# Tuning a minibinder against a sponge SWIRM domain protein

The surface this binder covered, on a SWIRM domain-containing protein from the sponge Amphimedon queenslandica, had two main parts. One was a helical patch where leucine, methionine and valine lay among positively charged side chains, with the target's C-terminal tail at its edge. The other was a loop near the N-terminus that presented a tyrosine and a leucine. The 74-residue minibinder lay across them on two helices.

Target sequence: MCSTGKTKYSLTPLNITYSPGVEQLDHEEKQICSVHRILPDVYLHCKGVMIAESRKCGGKLRLMDARKLCRIDVNKTRKIYNHLVSKKLVQPPS

Starting binder: NKLAMVRLIKRILRKMKAKYSDMALKYDDLYARGGHSPEAFAIAEAAFAIHETIGDMLEILDMIERDLEEEANQ

The two are predicted to dock like this:
Amino acid sequence: MCSTGKTKYSLTPLNITYSPGVEQLDHEEKQICSVHRILPDVYLHCKGVMIAESRKCGGKLRLMDARKLCRIDVNKTRKIYNHLVSKKLVQPPS
Amino acid sequence: NKLAMVRLIKRILRKMKAKYSDMALKYDDLYARGGHSPEAFAIAEAAFAIHETIGDMLEILDMIERDLEEEANQ
């Protein structure tokens, strides 16, 4: 069996066991943070600002506005946003 | 040298990533507001995928750069 040299430069799920805020995440949110390499406290901040902003507009929020609010990478913003949409905490524009 | 090359590649990839971020957001918004055009959806999804791939490349290059910096300090 080969050594682990083939995995030296690879992306692995983030170990969030001891990360600040992890205790406030449910199972799904822990999976999102781990798989997509988002720190729990960053996730919680982004979730909070997205929900708060959507309440100003009848529950609706554009992804482009979510990205500006979170000031993190757009692909990570999208993962959080899509999760909130799936849970009906935020609605896409229509 | 190797470190300079890695840093050059990262600069190029960051510029490309920004272009695809703008493209992804533009066409995602057009899809959402514009009657859910299959064409806008396809463009947005392609742009998100390209952007995510470039982001993964940058993360890997960060790891390589750090190793090269450590080697340079020995």

Every structure and outcome here came from a computer prediction of the interface, and none from a laboratory measurement. Each mutant was made from the running best and compared with it, and substitutions were carried forward only when they improved on it.

1. L25Y replaced a leucine on the binder's first helix that nestled against target Leu63, Met64, Arg67 and Val74. For this substitution, the model expected binding to fall sharply. The tyrosine reached the same residues, so the contacts alone did not explain the drop. Perhaps a broad ring with a polar tip fitted this largely greasy spot less well than leucine did.

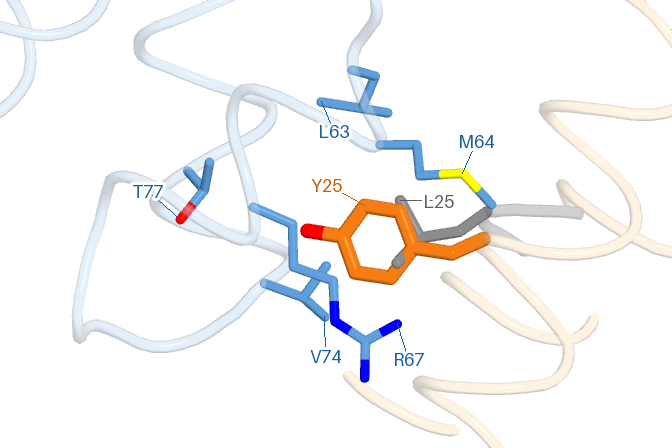
L25Y, with the old side chain in gray, the new one in orange, and target Leu63, Met64, Arg67, Val74 and Thr77 in blue. Throughout, dashed lines are the polar contacts of just the one model drawn; the text goes by what most predictions agree on, which may be fewer bonds.

2. I60R put a charged side chain on the second helix, where isoleucine had rested on target Leu11 in the N-terminal loop. With it included, the binder was predicted to track the running best closely. Arginine also leaned on Leu11, probably because the hydrocarbon part of its side chain could stand in for isoleucine. The binder kept Ile60.

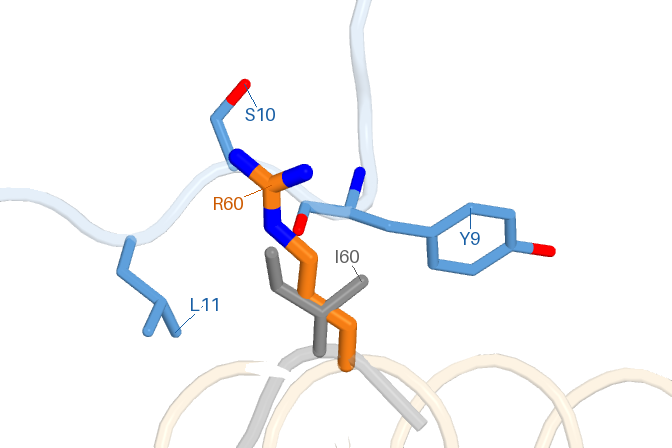
I60R beside target Tyr9, Ser10 and Leu11.

3. D28Y exchanged a small acidic residue on the first helix, in contact with target Leu63, for a large aromatic one. Predicted engagement of the target was greatly reduced relative to the running best. The tyrosine still met Leu63, but binder Asp29 lost touch with target Met64, suggesting that the extra bulk disturbed the fit of this stretch of helix.

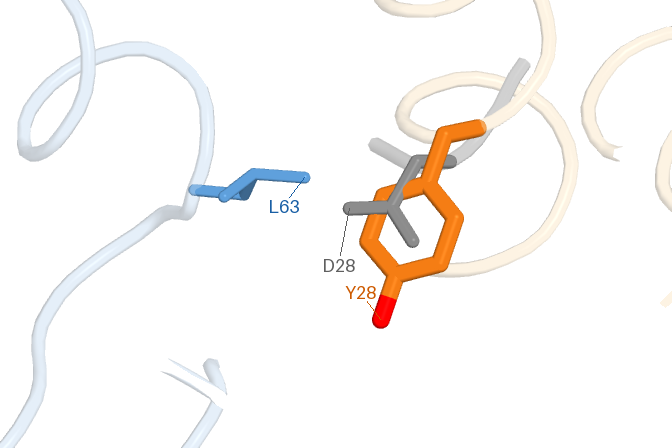
D28Y next to target Leu63.

4. F48V shrank a phenylalanine on the second helix that lay against target Leu63 and Arg78. Following this substitution, the binder was predicted to bind far more weakly. The model could no longer place it on the target with confidence, so there were no new contacts to trust. Valine was probably too short to fill the space the ring had occupied.

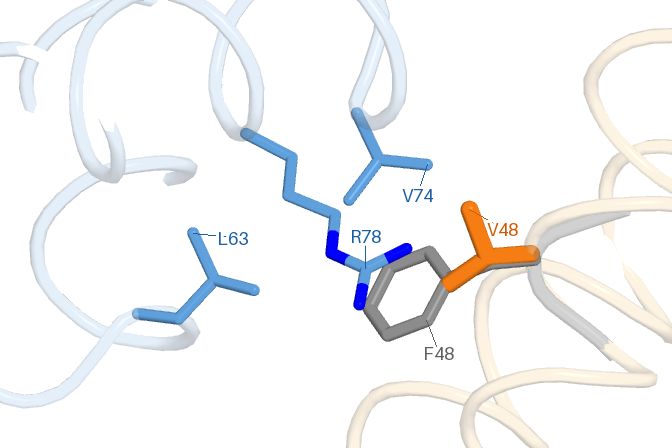
F48V laid onto the earlier design's pose, with target Leu63, Val74 and Arg78.

5. I64T placed a smaller, more polar residue late in the second helix, where isoleucine had touched target Tyr9. The model expected binding to hold. Threonine found no steady partner, and three binder residues gave up contacts: Glu52 with target Asn75, Ile60 with target Leu11, and Asp67 its salt bridge to target Lys8. These interactions apparently counted for little here, and the starting design remained the running best.

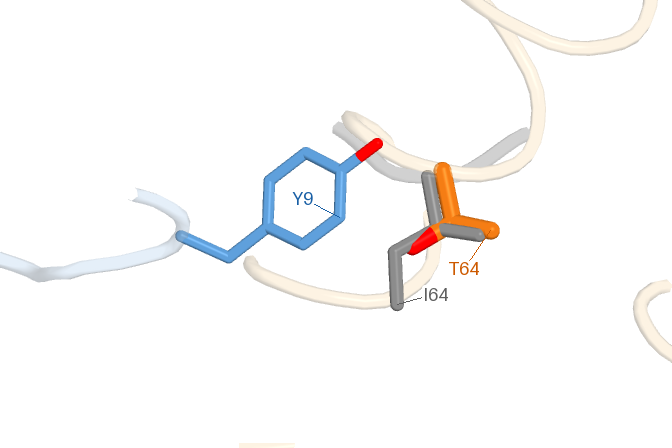
I64T alongside target Tyr9.

6. F48H put a smaller, polar ring in place of the phenylalanine that met target Leu63 and Arg78. With histidine there, the binder was expected to fall far short of the running best. As with valine, its position on the target became uncertain. A flat ring alone did not seem sufficient, and phenylalanine's size and hydrophobicity probably both mattered.

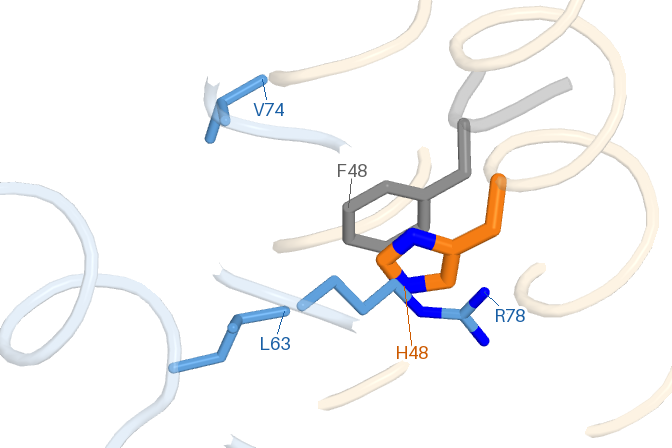
F48H with target Leu63, Val74 and Arg78.

7. E59T removed a glutamate on the second helix that touched target Leu11 and formed a salt bridge with target Arg37. Modelled engagement improved, and this mutant became the running best. Threonine kept the Leu11 contact without the salt bridge, while binder Glu52 stopped resting on target Asn75. Those losses did not explain a gain, but a compact, uncharged side chain may have been a better neighbor for the leucine.

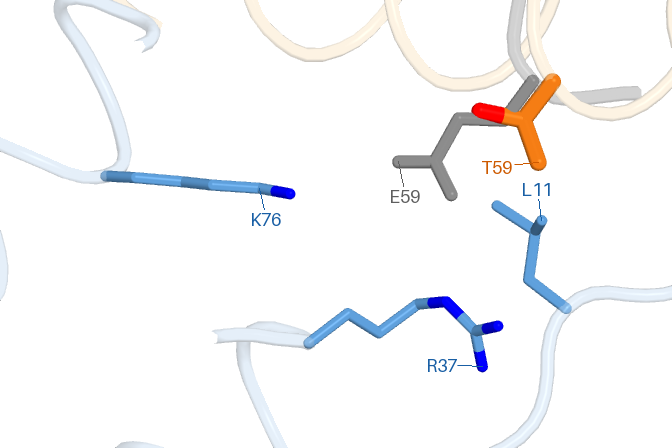
E59T near target Leu11, Arg37 and Lys76.

8. L25Y was tried on the design that now carried Thr59, again replacing the leucine set among target Leu63, Met64, Arg67 and Val74. After the substitution, predicted binding was much weaker. This time the tyrosine missed Met64, and binder Ala32 came away from target Pro93. The same outcome in two backgrounds pointed to a local problem of shape.

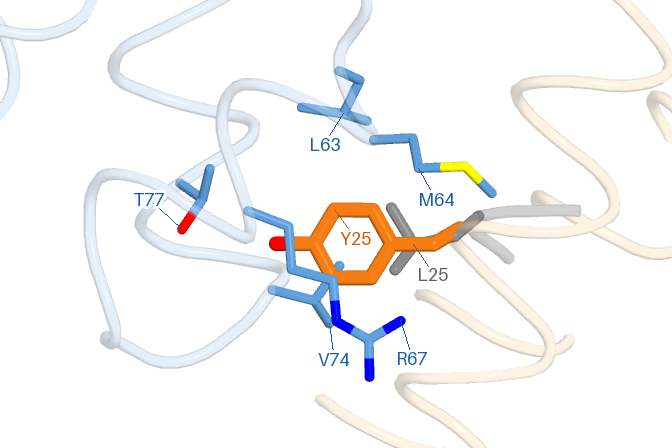
L25Y among target Leu63, Met64, Arg67, Val74 and Thr77.

9. K17M took the charge off a lysine on the first helix. It had paired with target Asp73 in the starting design but only grazed it in the running best. The model expected binding to rise, and Met17 was carried forward. Methionine made no lasting contact with the target, so the contacts offered no clear reason. Its liking for helices may have helped, and there was little interaction left to lose.

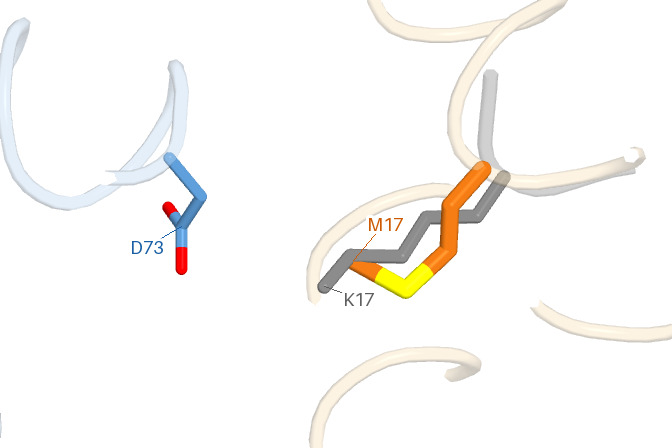
K17M near target Asp73.

10. F48Y added a hydroxyl to binder Phe48, which by now sat against target Leu63, Val74 and Arg78 and had a backbone hydrogen bond with target Asn75. Carrying this substitution, the binder was predicted to trail the running best by a wide margin. All those contacts survived, and binder Asp29 even gained a salt bridge to target Arg62. The contacts left the result unexplained, though a hydroxyl can be costly if it is crowded or cut off from water.

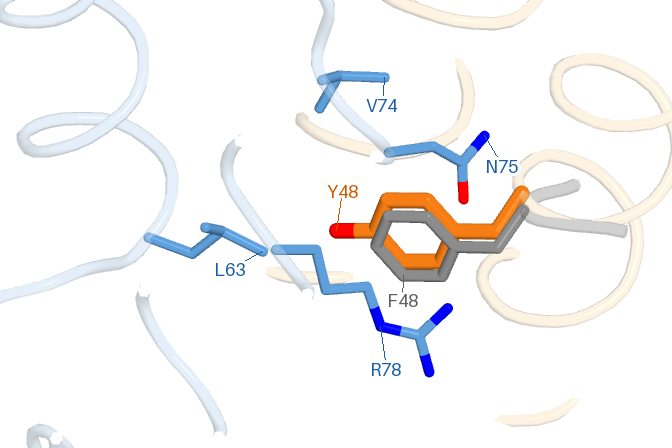
F48Y with target Leu63, Val74, Asn75 and Arg78.

11. D28Y, D29P and E45D came together. On the first helix, Asp28 had touched target Leu63 and Asp29 target Met64, while Glu45 on the second had formed a salt bridge with target Arg78. Computed engagement was greatly reduced, and no reliable arrangement of the complex emerged. D28Y had been harmful alone, proline tends to break helices, and aspartate has less reach than glutamate, but their shares could not be separated.

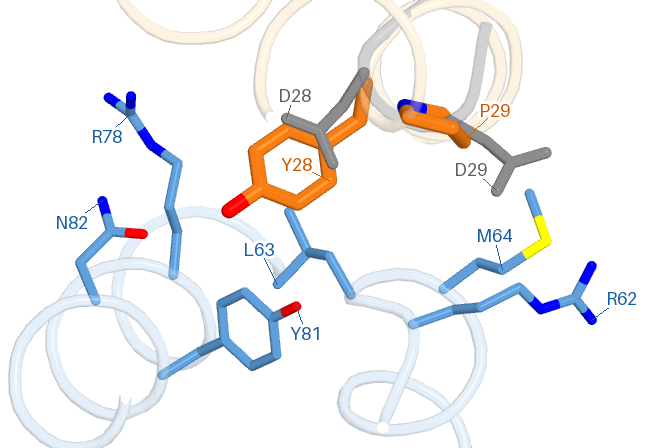
D28Y and D29P laid onto the earlier design's pose, with target Arg62, Leu63, Met64, Arg78, Tyr81 and Asn82.

12. T59I swapped the threonine resting on target Leu11 for a fully hydrophobic side chain. Following this substitution, the binder was predicted to bind about as strongly as before, so Thr59 stayed. Isoleucine kept the same contact. Threonine's hydroxyl therefore seemed dispensable, which fitted the idea that an uncharged, branched residue suited this position better than glutamate.

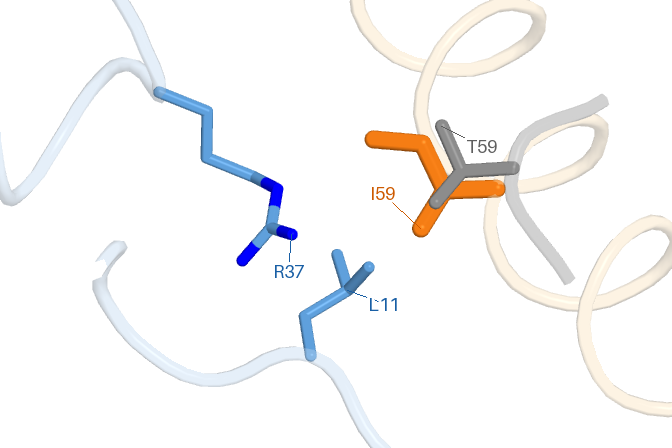
T59I beside target Leu11 and Arg37.

13. R33W, E45I and D67G removed three charged residues. Arg33, on the first helix, had touched target Pro93 and sat near the like charge of target Arg62. On the second helix, Glu45 had paired with target Arg78, and Asp67 had paired with target Lys8 while touching and hydrogen bonding to target Tyr9. For this trio, the model expected binding to fall steeply. It could not settle on a placement for the binder. Lost salt bridges, tryptophan's bulk or a helix loosened by glycine could each have contributed.

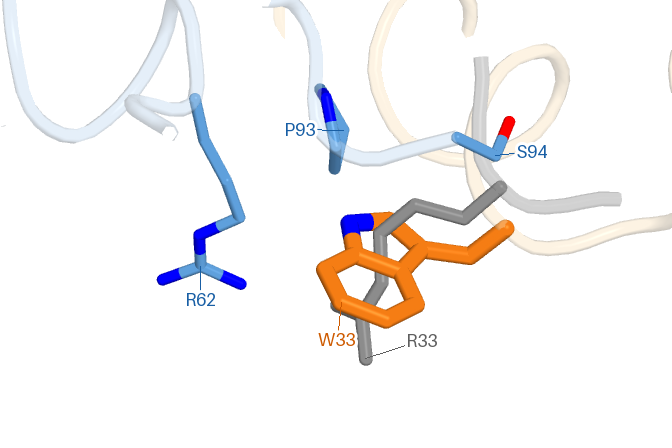
R33W laid onto the earlier design's pose, with target Arg62, Pro93 and Ser94.

14. D29E lengthened by one carbon the first-helix aspartate that lay against target Met64. With glutamate in place, the binder was predicted to underperform the running best. The new residue kept the Met64 contact and added a salt bridge to target Arg62, so the contacts did not account for the decline. Holding a more flexible side chain in position may have cost more than the pairing returned.

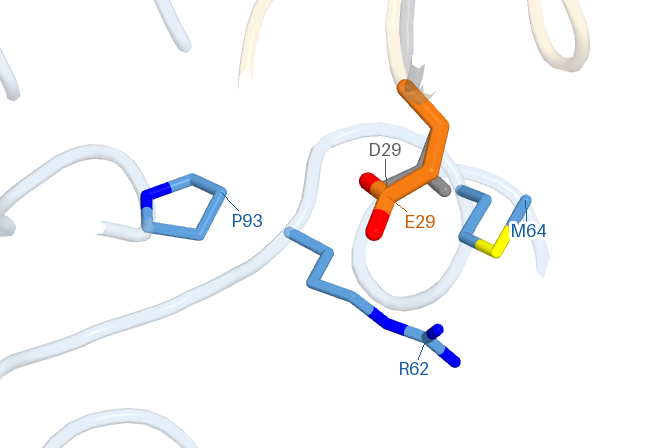
D29E with target Arg62, Met64 and Pro93.

15. I64Y set an aromatic ring where the binder's isoleucine met target Tyr9. Predicted engagement was comparable to the running best, and Ile64 was retained. The new tyrosine lay against the same target residue. With threonine also tolerated, this position seemed fairly indifferent to side chain size.

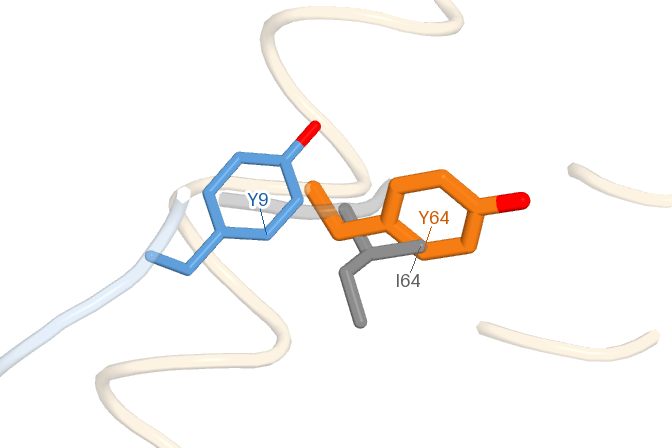
I64Y next to target Tyr9.

16. A32Y enlarged an alanine on the first helix that only brushed Pro93 and Ser94 in the target's tail. Following this substitution, the binder was predicted to bind more strongly, and it became the running best. Tyrosine lay against target Pro92 and Pro93, a plausible source of the gain because aromatic faces sit well on proline rings. Salt bridges also formed from binder Asp29 to target Arg62 and from binder Glu52 to target Lys79, and binder Arg33 no longer sat close to the positive charge of Arg62.

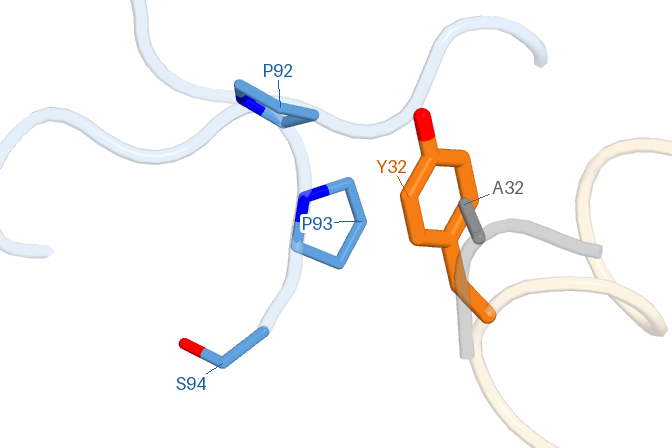
A32Y beside target Pro92, Pro93 and Ser94.

17. M17K, E39K and H51N restored the original lysine on the first helix and changed two residues on the second. Neither Met17 nor Glu39 had a steady partner on the target, whereas His51 touched target Asp73 and Val74 and hydrogen bonded to target Asn75. For this set, the model expected binding to rise, and all three were kept. Lys17 regained its salt bridge to Asp73, Asn51 retained only the hydrogen bond, and Lys39 made no steady contact. Binder Glu52 returned to target Asn75, while binder Phe48 left target Val74. The smaller Asn51 may have given the lysine better access to Asp73, but no single substitution could be credited.

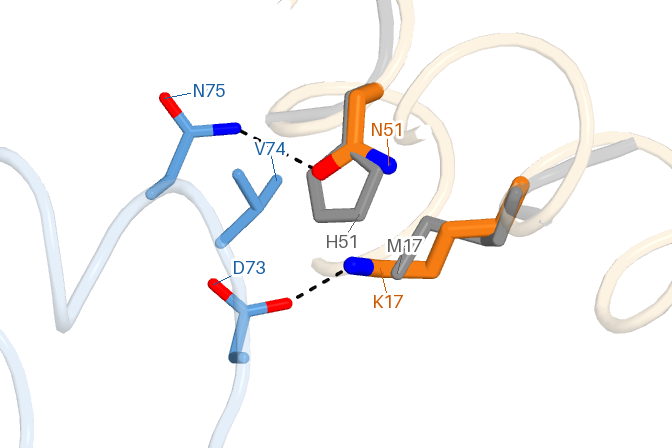
H51N and M17K with target Asp73, Val74 and Asn75.

That last mutant was the best design overall. It differed from the start by A32Y, E39K, H51N and E59T, its interface was modelled with confidence, and it was predicted to bind far better than the starting binder.

Final binder: NKLAMVRLIKRILRKMKAKYSDMALKYDDLYYRGGHSPKAFAIAEAAFAINETIGDMLTILDMIERDLEEEANQ

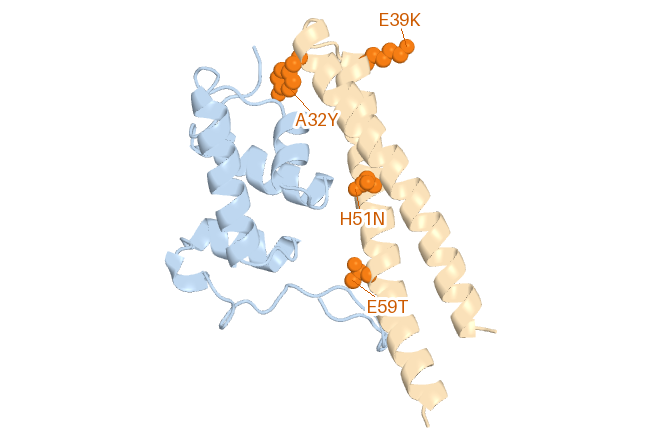
The whole final complex, with the target in pale blue, the binder in pale orange, and side chains that differ from the start as orange spheres.

Against this target, the predictions favored a close hydrophobic fit on the helical patch around target Leu63, supplied by binder Leu25 and Phe48. They preferred short aspartates at binder positions 28 and 29, a tyrosine at 32 to reach the prolines in the target's tail, and an uncharged threonine or isoleucine at 59 beside target Leu11. In the final model, binder Lys17, Asp29, Glu45, Glu52 and Asp67 met opposite charges on the target, and binder Asn51 hydrogen bonded to target Asn75, although the individual worth of these links was not established.

The predictions disfavored tyrosine at binder position 25 or 28, glutamate at 29, and every smaller or more polar replacement tried for Phe48. Binder positions 60 and 64, facing the target's N-terminal loop, tolerated the substitutions tried but offered no gain. Salt bridges alone were a poor guide, since predicted binding rose in one mutant that lost a pairing and fell in others that gained one.